Reviewing a minibinder against an ASCH domain-containing protein from Acidithiobacillus

The most distinctive feature of this site is a tryptophan in a target loop, with a lysine on either side and a proline close behind. Around it lie more basic residues, a strand of nonpolar ones and a few small polar ones, so a binder has to satisfy charge, grease and hydrogen bonds at once. The binder is a 73-residue minibinder that meets the site mainly through its first helix. The structures and the verdicts here are all computed; nobody has measured binding.

Target sequence, possibly one domain of the full protein: MPNSQKLLTQKRKEHPILFNSEMINAILSGRKTVTRRIAKGDLLKSPAGKPGDVLWVRETWMDLANTGIYDADGKPQRYAYGANCLPGSASDEARKDFGLKWKPSIHMPRDVCRLLLEVTDVRLERLQDISPEEARAEGCPTASLKDPVGWYRSLWQSIHGQASWDVDLNVWVIHFEVLR
Starting binder sequence: MFLIKVKNEEIEYKLYEQFSLYLEEQDIELAPDQEDSEGEELEDGSYIIEFEDKDGEEIELKISKNGTVTRLK

Co-folded model of the target and the binder:
Amino acid sequence: MPNSQKLLTQKRKEHPILFNSEMINAILSGRKTVTRRIAKGDLLKSPAGKPGDVLWVRETWMDLANTGIYDADGKPQRYAYGANCLPGSASDEARKDFGLKWKPSIHMPRDVCRLLLEVTDVRLERLQDISPEEARAEGCPTASLKDPVGWYRSLWQSIHGQASWDVDLNVWVIHFEVLR
Amino acid sequence: MFLIKVKNEEIEYKLYEQFSLYLEEQDIELAPDQEDSEGEELEDGSYIIEFEDKDGEEIELKISKNGTVTRLK
């Protein structure tokens, strides 16, 4: 077994990546194992690096310091995550009772990150080459399984605009597994 | 930290998610130490957000009620 000094000096490269709360929940449930990002400029360099690299997930979050909120173990709860406190849930109602505000995922520091992913494969593909199986692996909800590509097209258009699907851009297709 | 002041709490969550995703997808870095945005809410429930990127370029986004992001400037 390598000594701890060696392991620290051979640390995997980490890259930040953002997901909305629906995609976070899809990852946590095992439905989502792949994501697509527009390939810009240099087609030789993916935003997720290479297989073996780590993606640290940024998500909508809240700092609970000094709130008096405790977790199930009776310890002060340090952070809340939007994926666990969706609007209208009992947890969201409690948040409002304390007058707390969500913080955007783009501002989430590495110390707050709870979800790490290992990159297992990276490929460059055309957007519209996505298969029904790959659309399911993008996190397709049960209600949309009859037409997972149609679901994914709608998701893509909600992020990138109505015309973005027909352009059929090159995308990095990034496969991953949850590390913790 | 650049924040967006949102009067309607029902859409605050969605607006923050779509804003953050747009910045990541477009590879936009915010100018450091800029003041929080006074988001302009339109009658249809959309928000107009103005900010600067790291190069001082002023950017204006419209984020619709359903979450669609449109760059206006």
């Amino acid at each position: 077994m390598p000594n701890s000094q060696k392991l620290l000096t051979q640390k995997r490269k980490e890259h930040p990546i953002l997901f909305n709360s629906e995609m976070i929940n899809a990852i946590l449930s095992g439905r989502k194992t792949v994501t697509r990002r527009i390939a810009k400029g240099d087609l030789l360099k993916s935003p997720a690096g290479k297989p073996g690299d780590v993606l640290w997930v940024r998500e909508t979050w809240m700092d609970l310091a000094n709130t008096g909120i405790y977790d199930a173990d009776g310890k002060p709860q340090r952070y809340a995550y939007g994926a666990n406190c969706l609007p209208g849930s009992a947890s969201d109602e409690a948040r409002k009772d304390f007058g707390l505000k969500w913080k955007p995922s783009i501002h989430m520091p590495r110390d707050v990150c709870r979800l790490l992913l290992e990159v297992t494969d990276v490929r460059l593909e055309r957007l519209q080459d996505i298969s029904p199986e790959e659309a399911r692996a993008e996190g397709c909800p049960t209600a949309s399984l009859k037409d997972p590509v149609g679901w994914y097209r709608s998701l893509w258009q909600s992020i990138h605009g109505q015309a973005s699907w027909d352009v059929d851009l090159n995308v990095w297709v990034i496969h991953f597994e949850v590390l913790r | 930290m650049f924040l967006i002041k949102v009067k309607n709490e029902e859409i605050e969550y969605k607006l923050y998610e779509q804003f953050s995703l747009y910045l990541e997808e477009q590879d936009i870095e915010l100018a450091p130490d800029q003041e929080d945005s006074e988001g302009e809410e339109l009658e249809d429930g959309s928000y107009i957000i103005e900010f600067e990127d790291k190069d001082g370029e002023e950017i204006e986004l419209k984020i619709s009620k359903n979450g669609t992001v449109t760059r206006l400037k």

The tryptophan is target W102, between K101 and K103. In the starting model, binder Y13 and Y16 both lie against it, and Y13 also hydrogen-bonds to target S21. Binder E9 pairs with K101, E24 with R37, and L21 rests on L18 and N20. Each design below is compared with the best design so far.

The first design makes the replacement G39P, in a binder loop where G39 has no steady contact with the target. Computed for G39P: far tighter binding to the target, so it becomes the best design so far. P39 touches nothing on the target either. Elsewhere, binder E17 gains a hydrogen bond to T60, while S20 loses its bonds to the backbone of S105 and I106. Proline is more rigid than glycine and may steady the loop, but the contacts don't account for so large a gain.

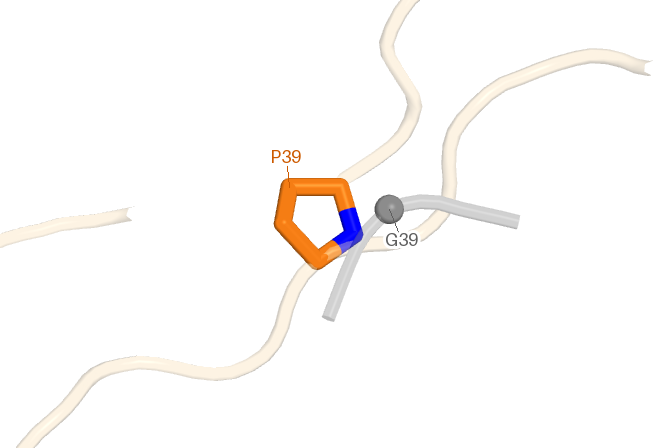
Close-up of G39P, with the old side chain gray, the new one orange and the target blue; no target residue is close enough to be drawn. Dashes in these pictures mark polar contacts in a single prediction; the text counts only contacts that most of the models share.

The next design combines L21I + Q26R on the helix. L21 sits against target N20 and I159; Q26 hydrogen-bonds to H160 through its side chain and to K40 through its backbone. The binder bearing L21I + Q26R is predicted to stick to the target far worse than the best design so far, and is dropped. I21 keeps N20 but loses I159, and R26 is left with only a slight contact to K40. Two positive charges meeting there probably repel, though the two replacements can't be judged separately.

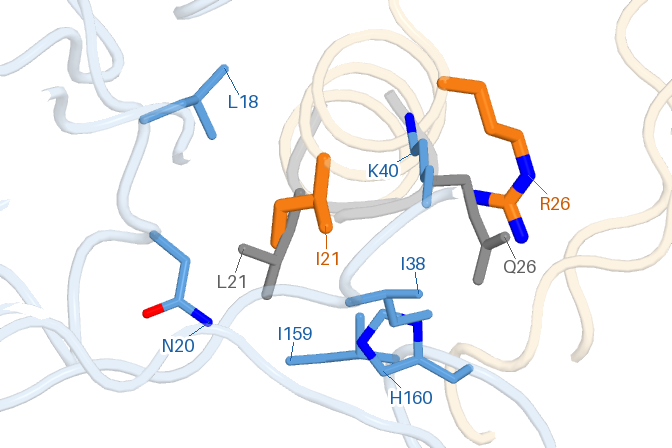
Close-up of L21I + Q26R, with target N20, K40, I159 and H160 among the residues drawn.

Now come three replacements, E24F + E25H + T68I. E24 and E25 both form salt bridges with target R37; E24 also bonds to the backbone of L18, E25 lies against I159 and H160, and T68, on a strand, rests on S158. The thing to know about E24F + E25H + T68I is that it is predicted to strengthen the interaction with the target, and it is carried forward. F24 covers I17, L18 and R37, H25 keeps I159 and H160, and I68 keeps S158. The nonpolar ring at 24 may suit I17 and L18 well enough to offset the lost charge pairs, but the gain belongs to the trio.

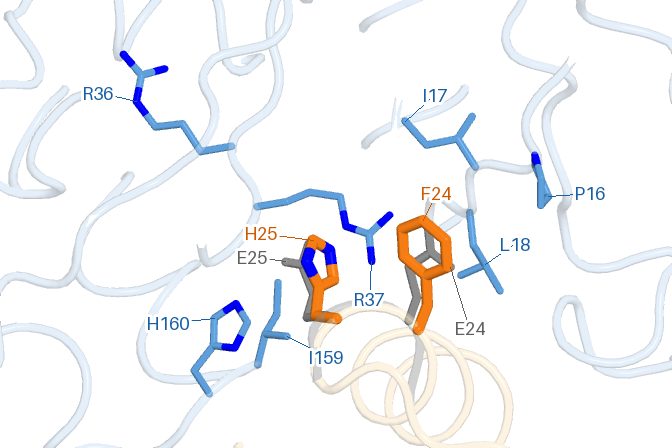
Close-up of E24F + E25H, with target I17, L18, R37, I159 and H160 among the residues drawn.

L21F returns to position 21, where the leucine touches target L18, N20, M23 and I159. Computed for L21F: far weaker binding to the target, so the leucine stays. F21 reaches L18, I159 and the target's own F19, but gives up N20 and M23, and binder I68 loses S158. The larger ring is probably too bulky for this spot.

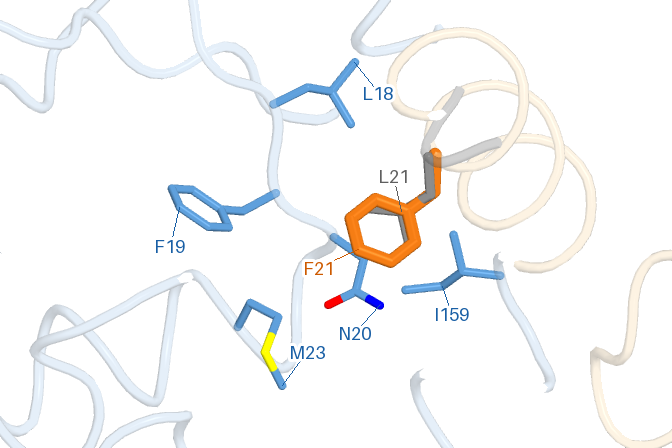
Close-up of L21F, with target L18, F19, N20, M23 and I159 drawn.

E9M replaces a helix glutamate that now forms a salt bridge with target R95. The binder bearing E9M is predicted to stick to the target far worse than the best design so far, and is set aside. M9 still lies against R95, but M1 and F2 lose H107 and L3 loses P104. Methionine has no charge to offer the arginine, which likely matters here.

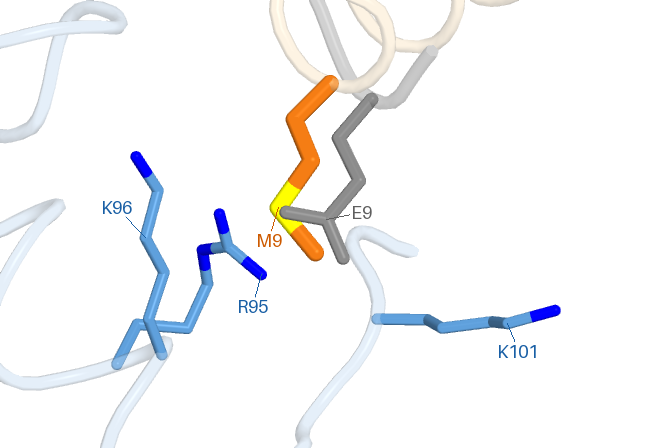
Close-up of E9M, with target R95, K96 and K101 drawn.

Y16N trades a tyrosine that lies against target W102 and P104 for a smaller polar residue. The thing to know about Y16N is that it is predicted to strengthen the interaction with the target, and it joins the best design so far. N16 keeps P104 and lets go of W102. The smaller side chain may simply sit more easily at this edge; the contacts themselves show only a loss.

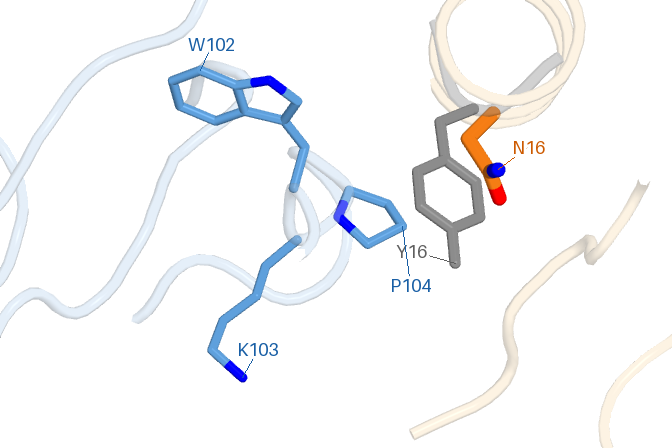
Close-up of Y16N, with target W102, K103 and P104 drawn.

T70I changes a strand residue that has no steady contact with the target. Computed for T70I: far weaker binding to the target, so T70 is kept. The model doesn't settle on a reliable placement for this binder, so there are no new contacts to read, and the old ones offer no explanation.

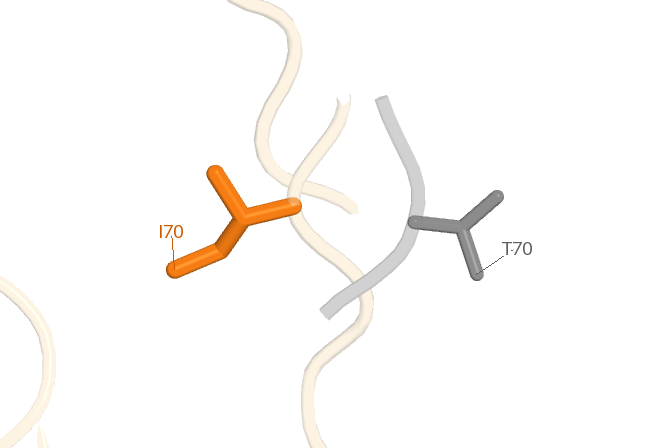
Close-up of T70I laid onto the earlier design's pose, with no target residue close enough to be drawn.

E17K + D27E + L30K touches three places. E17 hydrogen-bonds to target S21 and T60 and rests on N20, D27 lies loosely near K40, and L30 lightly meets I106 and H107. The binder bearing all three is predicted to stick to the target far worse than the best design so far, and isn't carried forward. Its placement is too uncertain to give contacts. Two added lysines facing a site rich in basic residues may be repelled, but no single replacement can be blamed.

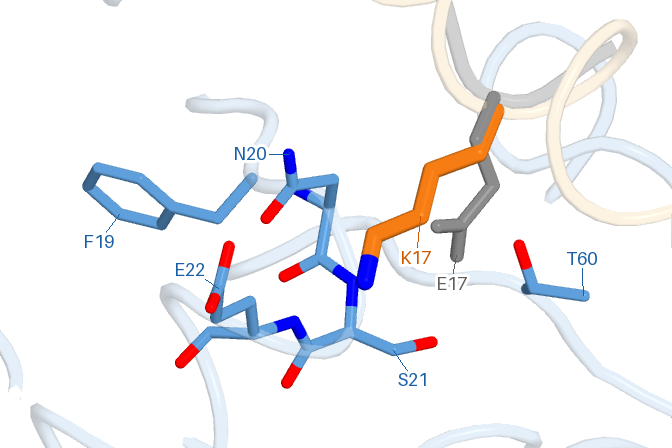
Close-up of E17K laid onto the earlier design's pose, with target F19, N20, S21, E22 and T60 drawn.

E12Q + L21F pairs a new replacement with one already seen. E12 forms a salt bridge with target K101, and L21 still touches L18, N20, M23 and I159. The thing to know about E12Q + L21F is that it is predicted to weaken the interaction with the target greatly, so neither is kept. Q12 has no steady contact, F21 again loses N20 and M23, and binder V69 loses its backbone pairing with S158. Glutamine lacks the charge to pair with K101, but L21F alone did badly too, so the share due to E12Q is unknown.

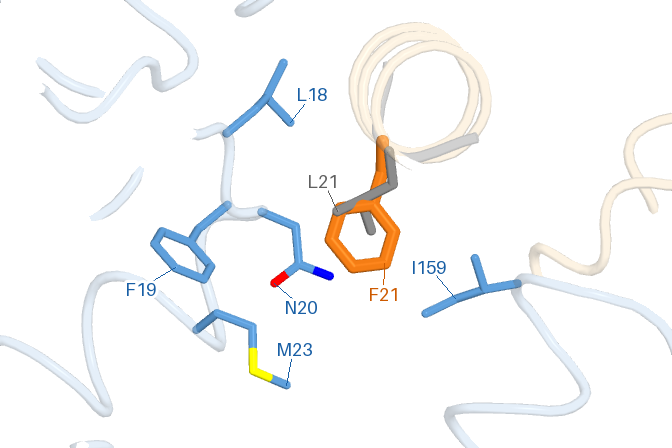
Close-up of L21F, from the design that also carries E12Q, with target L18, F19, N20, M23 and I159 drawn.

E9Q tests the helix glutamate again, now modelled in a salt bridge with target K96. Computed for E9Q: far weaker binding to the target, so E9 remains. Q9 still rests on K96, while S20 loses its hydrogen bond to S105 and L21 loses M23. Glutamine is close to glutamate in size but neutral, which suggests that the negative charge is what counts.

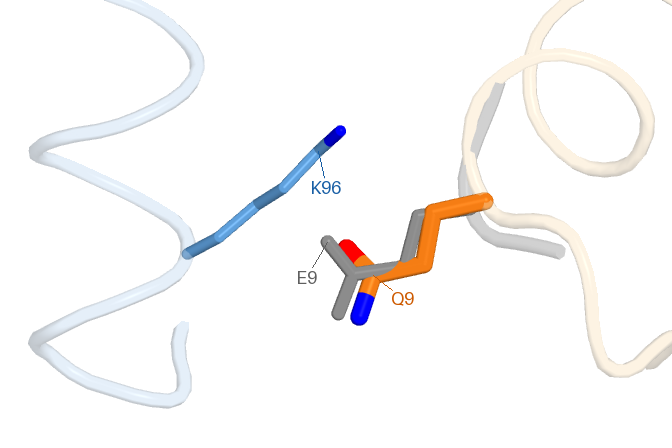
Close-up of E9Q, with target K96 drawn.

G67Y + I68T alters neighbors on the binder's last strand. G67 makes only slight contact with target S158, and I68 rests on the same serine. The binder bearing G67Y + I68T is predicted to stick to the target better than the best design so far, and takes its place. Y67 and T68 meet S158 much as their predecessors did, so the contacts don't explain the gain or say which replacement brings it.

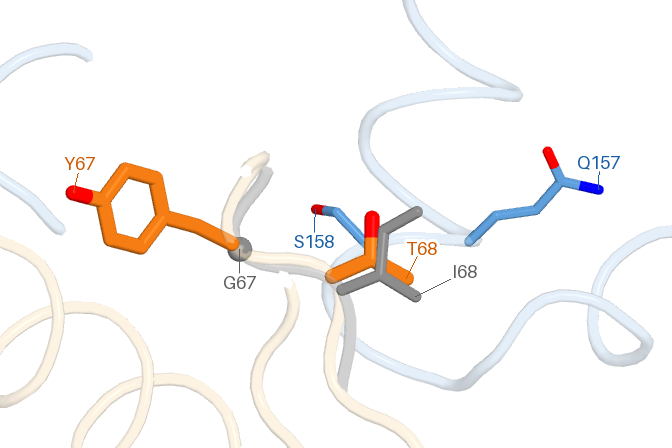
Close-up of G67Y + I68T, with target Q157 and S158 drawn.

Q18V removes a helix glutamine whose side chain hydrogen-bonds to target S158, at both its backbone and its side chain. The thing to know about Q18V is that it is predicted to leave the interaction with the target about as it was, so Q18 stays by default. V18 has no steady contact, but E9 gains a salt bridge with K96, which may make up for the lost polar contacts.

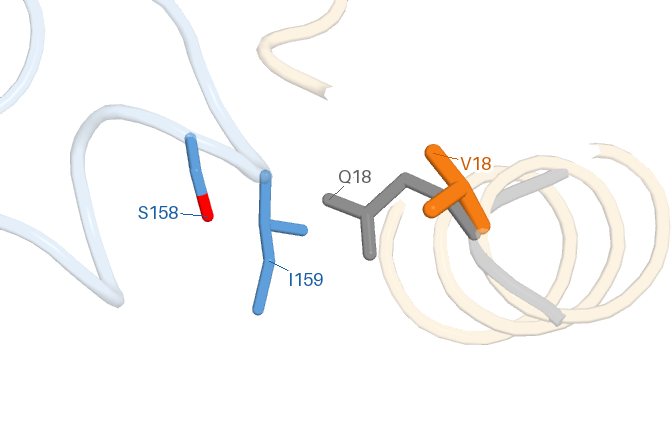
Close-up of Q18V, with target S158 and I159 drawn.

E9D + F24N changes two helix positions. E9 pairs with target R95, and F24 covers I17, L18 and R37. Computed for E9D + F24N: nearly unaltered binding to the target, so the best design so far stands. D9 pairs with both R95 and K96; N24 keeps L18 and hydrogen-bonds to R37, and H25 gains contacts with R37 and H160. Aspartate keeps the negative charge, which probably helps position 9 tolerate the change.

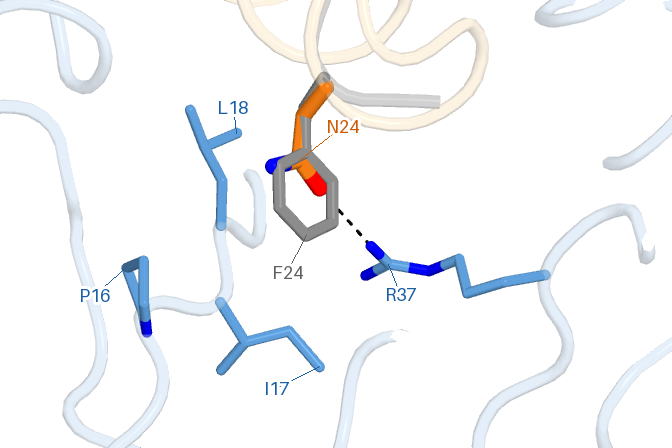
Close-up of F24N, with target P16, I17, L18 and R37 drawn.

Y67T takes the new strand tyrosine, which only grazes target S158, down to threonine. The binder bearing Y67T is predicted to stick to the target far worse than the best design so far, and is dropped. The model gives no dependable placement. Threonine lacks the aromatic ring, but so slight a contact doesn't explain so large a loss.

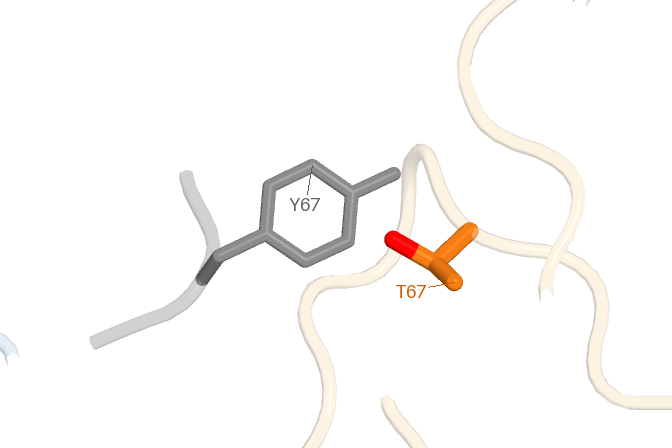
Close-up of Y67T laid onto the earlier design's pose, with no target residue close enough to be drawn.

M1E + E17D + S20D adds or moves acids at three positions. M1 rests on target K103 and H107, E17 bonds to S21 and T60, and S20 lies against L18 and I106. The thing to know about M1E + E17D + S20D is that it is predicted to weaken the interaction with the target greatly, and the earlier residues stay. Again no trustworthy placement emerges. A charge at position 20 probably suits nonpolar L18 and I106 poorly, though the trio can't be untangled.

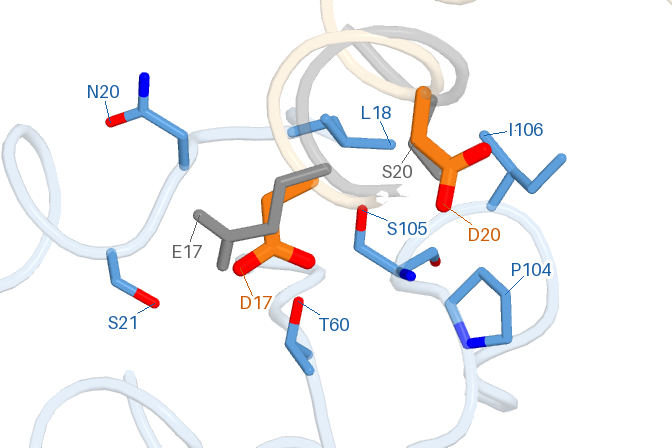
Close-up of E17D + S20D laid onto the earlier design's pose, with target L18, N20, S21, T60, S105 and I106 among the residues drawn.

The overall best is therefore the design with G39P, Y16N, E24F, E25H and G67Y, with position 68 back to its original threonine. It is predicted to bind far better than the start.

Final binder sequence: MFLIKVKNEEIEYKLNEQFSLYLFHQDIELAPDQEDSEPEELEDGSYIIEFEDKDGEEIELKISKNYTVTRLK

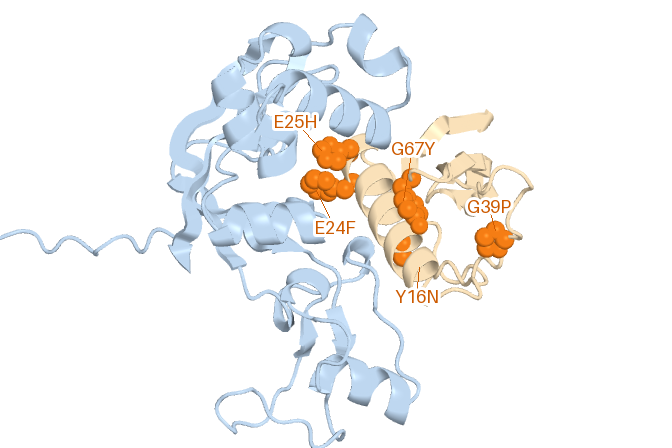
The whole final complex, with the target pale blue, the binder pale orange and the side chains that differ from the start as orange spheres.

What the predictions favor is a helix that brings acids to the target's basic residues and a leucine to its nonpolar patch. Position 9 wants a negative charge for R95 and K96: both neutral replacements fail alone, while aspartate holds up alongside F24N. E12 facing K101 probably follows the same rule, but was tested only together with L21F. Position 21 wants leucine against L18, N20, M23 and I159; phenylalanine fails alone, and isoleucine fails in company with Q26R. E17 is worth keeping for S21 and T60, though its replacements were only tried in groups. Position 24 accepts phenylalanine or, with E9D, asparagine. Position 16 favors asparagine over tyrosine, even at the cost of touching W102, and Q18 can apparently be spared. Avoid neutralizing E9, enlarging L21, or adding positive charge near the basic residues. Treat positions with little or no contact with care as well: G39P, T70I and Y67T all shift the prediction strongly for reasons the interface doesn't show.